Shaping a minibinder for a HutD-family protein from Kocuria

Target sequence: MPVTRAGGRTVRRIAAGPDGAWLLSLLDLERPGTLPAAAGAERVLTVVDGELLVLGTGGREQALERHRPFRGPADEPVDVALPTGPVRALEVLAPREAVRAHVVVLELSPKRPHPVFADQLAVLLSGRAVLTAGGAAEQSTETAPGETTARTTGRTTEDVGVLDTVRGGEPDAPELTGRGFLAVVSLDPPVQD

Starting binder sequence: NFYASLEDMDGDDSLTAPIATNYQIFSADMEVDDSEEDEELQRELRARFRELYRDIQKAVREEDEEKLKEAIEALREWVKENPGKVKFTIN

Folding the sequences together gives this model.
């Protein structure tokens, strides 16, 4: 994915929606600076590594703690202060008329699968995870009469590493198990009047 | 931690506010009775739970209290329709 560097900010594009309906990026913020404006958009920003990020707009400040998402307008440039040093942040930019983005950070469980639905995608922030997909809907496995019985039946599993992205699905949503933290990005219909 | 059983909370809105305020740490567990050996029924129960969980998640994201009440009521009815087969826990 494209990488952009500007001063102490490195931007890596993780995913994008059709026709720019939303952009998901990873920001490495090494020095104080600014986040550029994106007119008509909202920004959901989540610290994923490091401890604290402070956003400033028009004399107002907003502190962002690790794993606590913050939604705000992106119409104006936003000052960035780094009182605890460098941070890494997950950024979702979405035009207000395209989608309403929401982020939740949760801790994975080795025992309880977490589904990723069709209107969502998930990013592993730390640890390790296993993706299970193709339950009953992915594979209708019936050994045909007269065939050898060596065919594999059941679900598909795949290792998921840090910063890998899982797209959700329907009707059988892929599921994640593991240890670590997962960011779940929901991309809802835009807010209506 | 918040733990609740829906079977004993008939007609009560007691879960709406805790779920709305704790969405970011919200998790829900489904426990199927271990004696249930019908694999097709287990798949159906799990599939239905995922739909209900999705509806609750969406209502919370939308900050739509009426939708949240409806989604919680659907979950309560599902638990009532499957007595002894499922438990729903909010952590």
């Amino acid at each position: 994915m494209p990488v952009t560097r500007a001063g102490g900010r490195t931007v890596r594009r993780i995913a994008a929606g059709p026709d720019g309906a939303w952009l998901l990026s990873l920001l490495d913020l090494e020095r104080p600076g600014t986040l550029p404006a994106a007119a008509g958009a909202e920004r959901v920003l989540t610290v994923v590594d490091g401890e604290l990020l402070v956003l400033g707009t028009g004399g107002r400040e907003q502190a962002l703690e690790r794993h606590r998402p913050f939604r705000g307008p992106a119409d104006e440039p936003v000052d960035v202060a780094l009182p605890t040093g460098p941070v890494r942040a997950l950024e979702v930019l979405a035009p207000r008329e395209a989608v309403r983005a929401h982020v939740v950070v949760l801790e994975l469980s080795p025992k309880r699968p977490h589904p990723v639905f069709a209107d969502q995608l998930a990013v592993l922030l730390s640890g390790r995870a296993v993706l299970t997909a193709g339950g009953a809907a992915e594979q209708s496995t019936e050994t045909a009469p007269g065939e050898t019985t060596a065919r594999t039946t059941g679900r598909t599993t795949e290792d998921v590493g840090v910063l890998d992205t899982v797209r959700g699905g329907e009707p059988d949503a892929p599921e994640l198990t593991g240890r670590g933290f997962l960011a779940v990005v929901s991309l809802d219909p835009p807010v209506q009047d | 931690n918040f733990y609740a059983s829906l079977e004993d909370m008939d007609g009560d809105d007691s879960l709406t506010a805790p779920i709305a305020t704790n969405y970011q740490i919200f998790s829900a567990d489904m426990e199927v009775d271990d004696s249930e050996e019908d694999e097709e029924l287990q798949r159906e129960l799990r599939a239905r739970f995922r739909e209900l969980y999705r509806d609750i998640q969406k209502a919370v994201r939308e900050e739509d209290e009426e939708k949240l009440k409806e989604a919680i009521e659907a979950l309560r009815e599902w638990v009532k329709e499957n007595p002894g087969k499922v438990k729903f826990t909010i952590n």

The site on this HutD-family protein combines strands with loops, where Pro115 and Phe117 offer a nonpolar surface among charged residues. The 91-residue binder starts out meeting it mainly through Arg50, Tyr53, Arg54, Gln57 and Arg61 of its second helix. All structures and binding outcomes here are computed, not measured.

Each variant carries substitutions in the binder and is compared with the parent, the best design so far.

Q: How does p.Asp13Pro + p.Pro18Tyr + p.Arg54Glu + p.Arg61Lys affect recognition of the target?

A: Predicted recognition suffers greatly, and no reliable binding arrangement emerges. In the parent, Arg54 forms a salt bridge with target Glu170, and Arg61 with target Asp119 and Asp188. Glutamate at 54 probably repels Glu170, though the shorter lysine or the first-helix changes at 13 and 18 may also contribute.

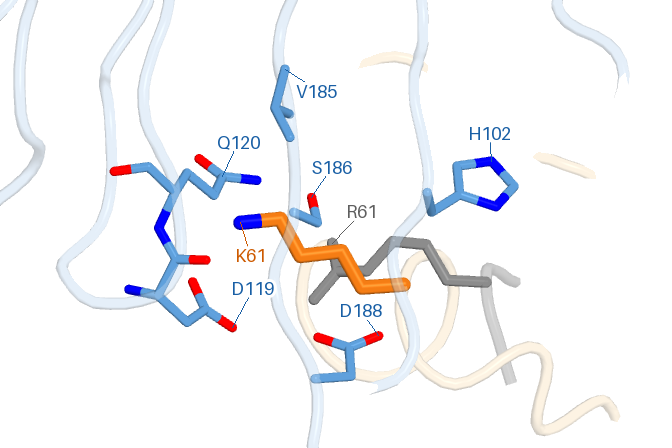
p.Arg61Lys overlaid on the parent's pose near target Asp119, Ser186 and Asp188, with the old side chain gray, the new one orange and target residues blue. Dashes in these pictures mark polar contacts in a single prediction; a bond that most other predictions lack is treated as absent in the text.

Q: Is it true that p.Asp29Gln + p.Arg50Phe + p.Arg54Asp + p.Gln57Tyr would leave binding unaffected?

A: No, predicted binding drops sharply, and the binder cannot be placed with confidence. The substitutions remove the charges pairing binder Asp29, on the first strand, with target Arg112, and binder Arg50 with target Asp172 and Glu175. They also reverse the charge at 54, so no single cause can be isolated.

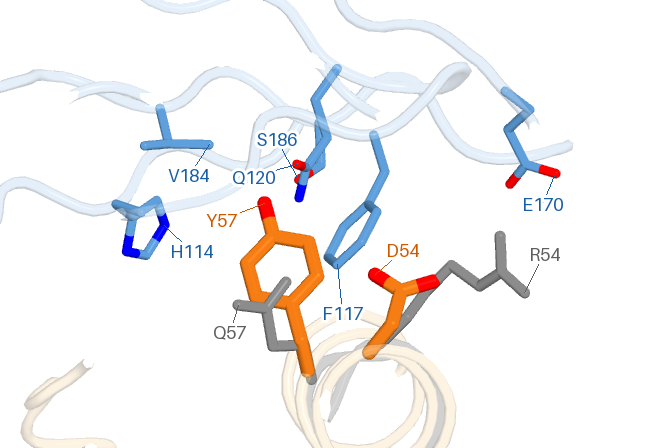
p.Gln57Tyr + p.Arg54Asp overlaid on the parent's pose near target Phe117, Gln120 and Glu170.

Q: Hypothetically, would p.Gln24Glu + p.Asp29Tyr + p.Tyr53Glu + p.Arg61Ala make binding worse or better?

A: Far worse, by prediction, with no dependable complex. The parent's Tyr53 rests against target His114, Pro115 and Phe117, a surface likely to suit a ring better than a carboxylate. Alanine at 61 also cannot supply arginine's salt bridges.

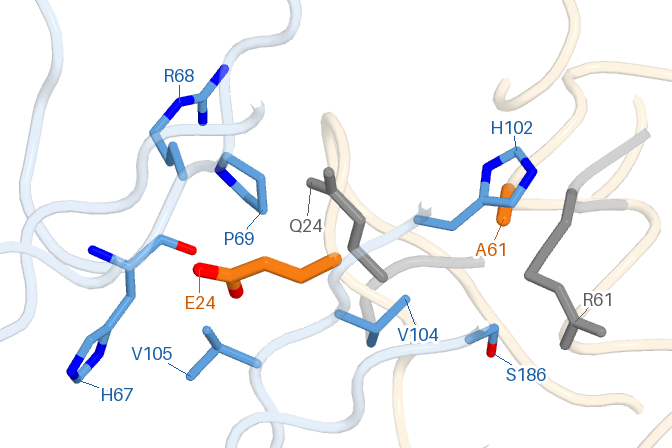
p.Arg61Ala + p.Gln24Glu with target Pro69, His102, Val105 and Ser186.

Q: What consequence does p.Gln24Asp + p.Glu31Gln + p.Arg50Leu + p.Arg54Val have for binding?

A: Modelled binding becomes much weaker, and the binder's placement is uncertain. Leucine and valine cannot replace the arginines' polar contacts with target Glu170, Asp172 and Glu175, which may explain part of the loss.

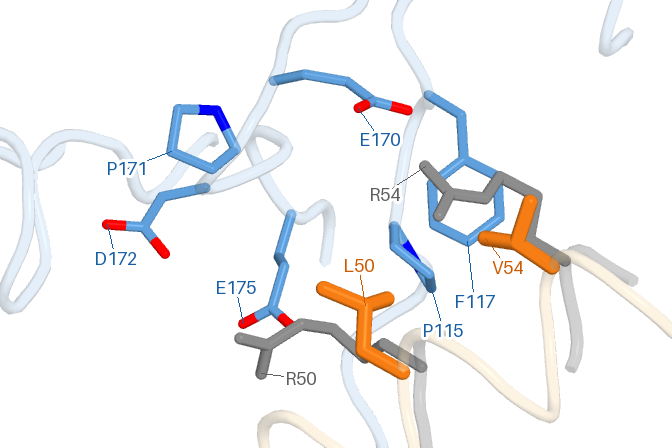
p.Arg50Leu + p.Arg54Val overlaid on the parent's pose near target Phe117, Glu170 and Glu175.

Q: Could you help me understand the effect of p.Arg50Tyr on recognition?

A: Predicted recognition improves. The binder gives up salt bridges with target Asp172 and Glu175, but its new tyrosine lies against target Pro115, Phe117 and Glu175 and hydrogen-bonds to Glu175. A ring bearing a hydroxyl seems well suited to this border between nonpolar and acidic surface. This variant becomes the parent.

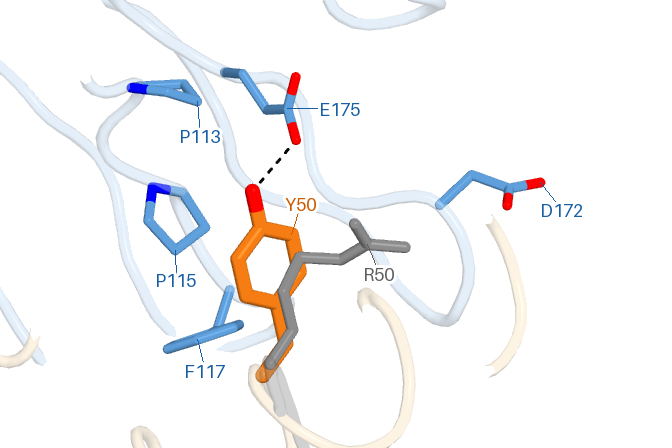
p.Arg50Tyr with target Pro115, Phe117, Asp172 and Glu175.

Q: Would p.Leu41Asn + p.Tyr50Arg + p.Arg54Glu + p.Arg61Leu leave binding unaffected?

A: No, computed binding falls steeply, leaving no trustworthy pose. The second helix loses its new tyrosine and reverses the charge facing target Glu170. Leucine at 61 also lacks the polar side chain that suits target Ser186 and Asp188. Any of these could contribute.

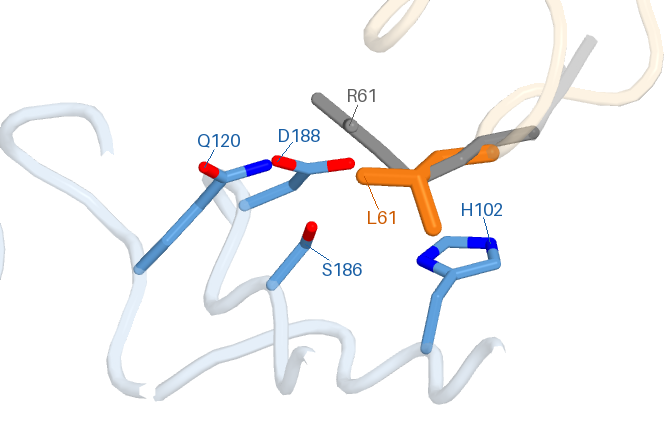
p.Arg61Leu overlaid on the parent's pose near target His102, Ser186 and Asp188.

Q: Would p.Pro18Ile + p.Asn22Lys + p.Gln24Phe + p.Arg46Tyr make binding worse or better?

A: Much worse in the model, which finds no convincing fit. The parent's Pro18 and Asn22 make no lasting target contact, its Gln24 only brushes target Val105 and Glu107, and its Arg46 grazes target Pro113 and Glu175. These light contacts do not explain so large a loss.

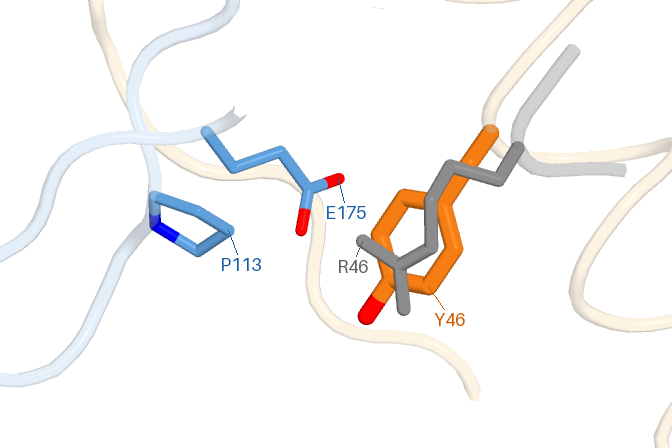
p.Arg46Tyr overlaid on the parent's pose near target Pro113 and Glu175.

Q: What does p.Arg54Pro do to binding?

A: Predicted binding becomes far weaker, with no reliable placement. The parent's Arg54 leans on target Phe117 and pairs with target Glu170. Proline removes that charge and probably distorts the second helix, so lost contacts and backbone damage cannot be told apart.

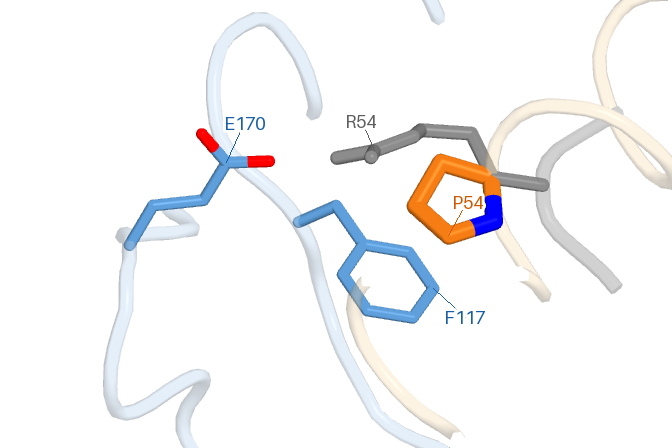
p.Arg54Pro with target Phe117 and Glu170.

Q: I wonder, how does p.Tyr23Asp + p.Asp29Arg + p.Tyr50Arg + p.Gln57Glu affect recognition?

A: Modelled recognition suffers badly, and the complex is poorly defined. Arginine at 29 would face target Arg112 with a like charge, a plausible source of repulsion. The binder also loses Tyr50 and Gln57, which both contact target Phe117 in the parent.

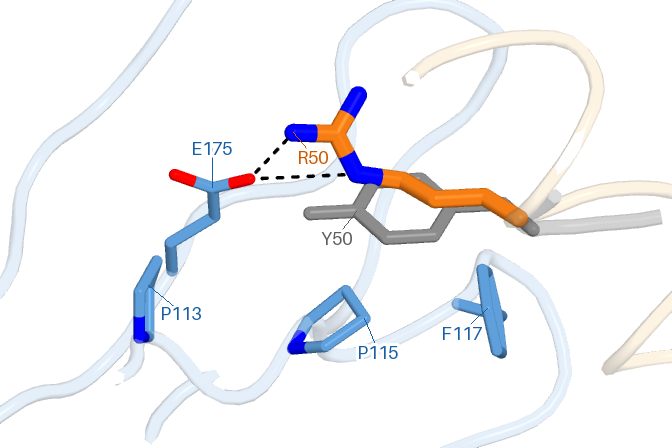
p.Tyr50Arg with target Pro115, Phe117 and Glu175.

Q: Is it true that p.Thr21Trp would leave binding unaffected?

A: Yes, predicted binding is essentially unaffected. The pose shifts, but neither threonine nor tryptophan at this first-helix position keeps a contact with the target. The substitution is not carried forward.

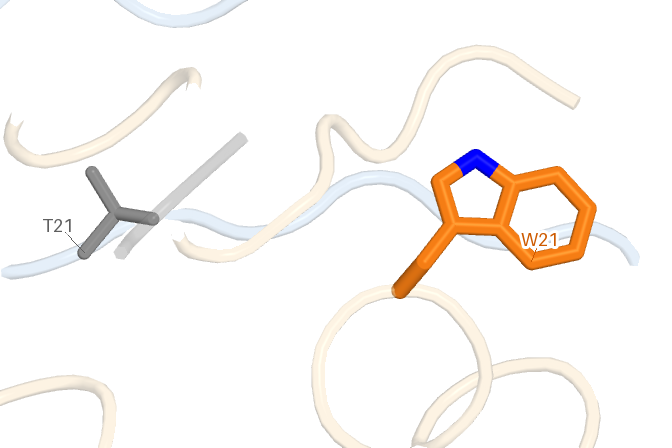
p.Thr21Trp, with the parent overlaid on the new pose and no target residue close enough to draw.

Q: Hypothetically, would p.Pro18Trp + p.Asn22Glu + p.Arg54Glu + p.Arg61Glu make binding worse or better?

A: Far worse, as computed, and no credible pose remains. Glutamates replace the arginines that pair with target Glu170 and Asp188, probably turning attraction into repulsion. The first-helix substitutions may share the blame.

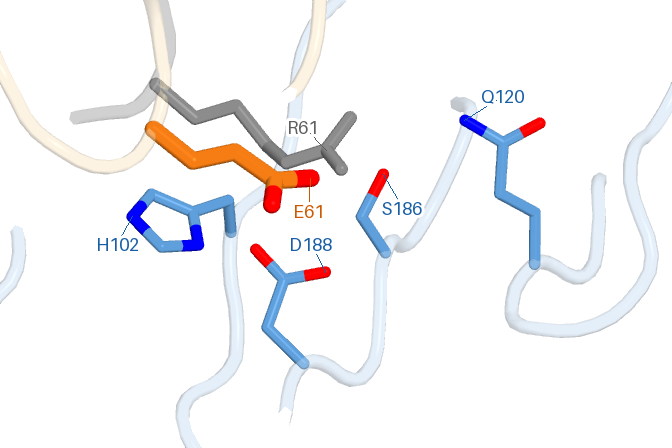
p.Arg61Glu overlaid on the parent's pose near target His102, Ser186 and Asp188.

Q: What consequence does p.Asp33Asn + p.Glu73Lys + p.Trp78Phe + p.Phe88Ile have for binding?

A: Predicted binding becomes stronger. These positions, in a loop, the third helix and the second strand, hold no steady target contact before or after. The binder does shift, bringing its Ser27 against target Leu106 and its Glu31 against target Arg112, while its Tyr53 gains a hydrogen bond to target His114. The benefit appears indirect and cannot be assigned to one substitution. This variant becomes the parent.

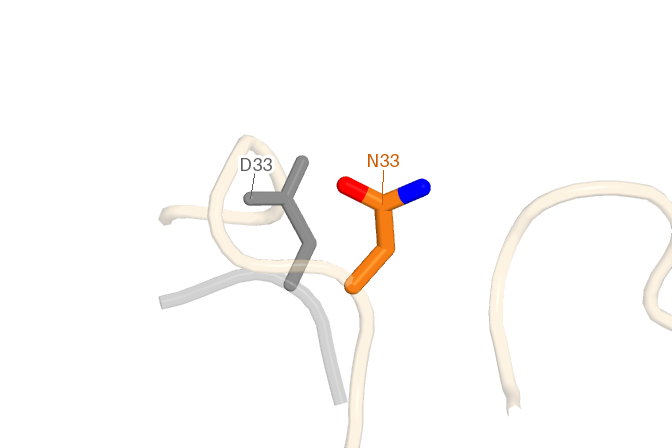
p.Asp33Asn, with the parent overlaid on the new pose and no target residue close enough to draw.

Q: Could you explain the effect of p.Phe26Ile + p.Ser27Phe + p.Asp29Glu + p.Tyr50Arg on recognition?

A: Predicted recognition suffers greatly. In a shifted pose, binder residue 27 meets target Arg112 instead of Leu106, and binder Glu29 loses the Arg112 salt bridge despite keeping its charge. Binder Arg50 pairs with target Asp172 and Glu175 but lacks tyrosine's contact with target Pro115. The hydrogen bond from binder Tyr53 to target His114 also goes, so the damage seems widely spread.

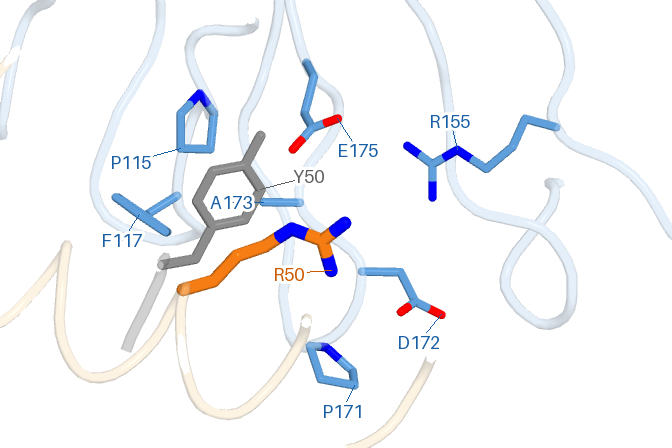
p.Tyr50Arg with target Pro115, Phe117, Asp172 and Glu175.

Q: Would p.Ala28Gln + p.Asp29Gln + p.Met30Gln + p.Tyr50Trp leave binding unaffected?

A: No, modelled binding drops. Binder Trp50 keeps tyrosine's contacts and adds target Pro113, but the pose moves and the first strand loses its salt bridge to target Arg112 and its contact with target Leu106. Binder Arg46 now pairs with target Glu175, yet nears the like-charged target Arg155. The strand changes are a plausible cause, though tryptophan is not tested alone.

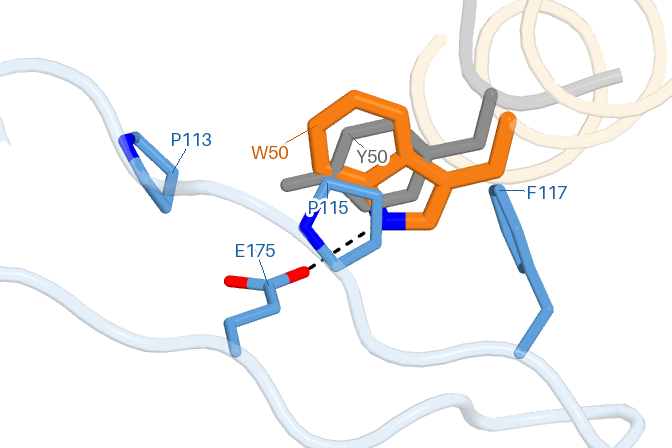
p.Tyr50Trp with target Pro113, Pro115, Phe117 and Glu175.

Q: Would p.Ala20Leu + p.Val32Ile + p.Glu62Ala + p.Ile72Leu make binding worse or better?

A: Better, by prediction. None of these helix and strand positions touches the target consistently, before or after. Elsewhere, binder loop residue Gln24 settles against target Pro69 and forms a backbone-to-backbone hydrogen bond with target Val105. Together, the substitutions may adjust the fold so that this loop fits more closely. This variant becomes the parent.

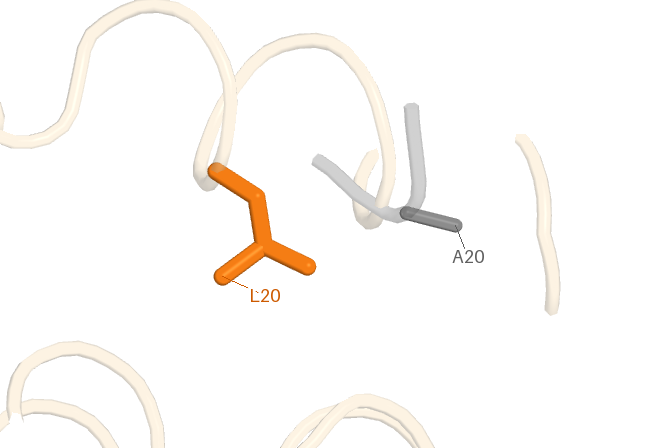
p.Ala20Leu, with the parent overlaid on the new pose and no target residue close enough to draw.

Q: What consequence does p.Tyr50Arg alone have for binding?

A: Predicted binding becomes weaker. Arginine still contacts target Pro115 and Phe117 and forms a salt bridge with target Glu175, but binder Tyr53 loses its hydrogen bond to target His114. Tyrosine at 50 may fit this surface better and help position its neighbour, and it is retained.

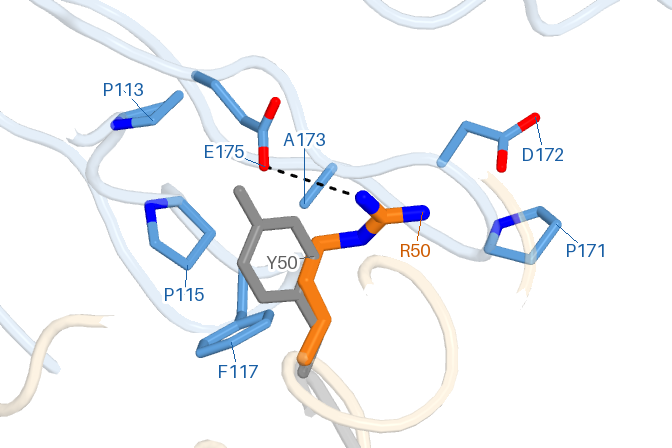
p.Tyr50Arg with target Pro115, Phe117, Asp172 and Glu175.

The best design carries p.Ala20Leu + p.Val32Ile + p.Asp33Asn + p.Arg50Tyr + p.Glu62Ala + p.Ile72Leu + p.Glu73Lys + p.Trp78Phe + p.Phe88Ile. It is predicted to bind far better than the starting binder, with a confidently modelled interface.

Final binder sequence: NFYASLEDMDGDDSLTAPILTNYQIFSADMEINDSEEDEELQRELRARFYELYRDIQKAVRAEDEEKLKEALKALREFVKENPGKVKITIN

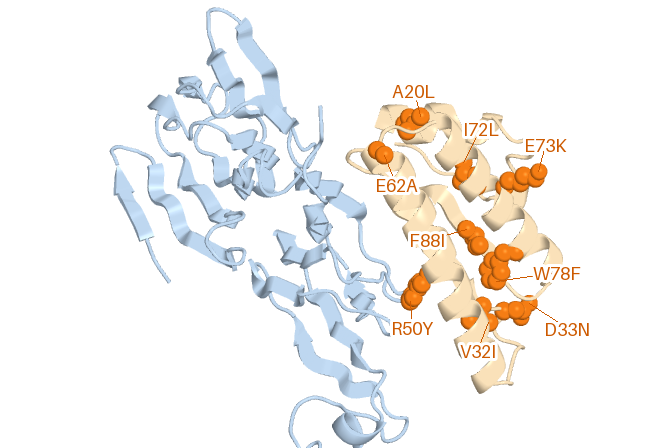
The whole final complex, with the target pale blue, the binder pale orange and side chains that differ from the start as orange spheres.

The predictions favor a binder whose second helix surrounds target Phe117 with Tyr50, Tyr53, Arg54 and Gln57. Each combines packing with a polar contact, to target Glu175, His114, Glu170 and Gln120 respectively. Tyrosine over arginine at 50 is the best-supported choice, because it is tested alone in both directions.

Around this centre, the models favor binder Arg61 facing target Asp119 and Asp188, binder Asp29 facing target Arg112, a small Ser27 beside target Leu106, and the backbone of binder Gln24 paired with target Val105. These preferences rest on combined substitutions and are less certain. Changes away from the interface can help too, apparently by adjusting the fit. The predictions argue against proline at 54 and, more tentatively, against acidic side chains at 53, 54 or 61 and replacing aspartate at 29.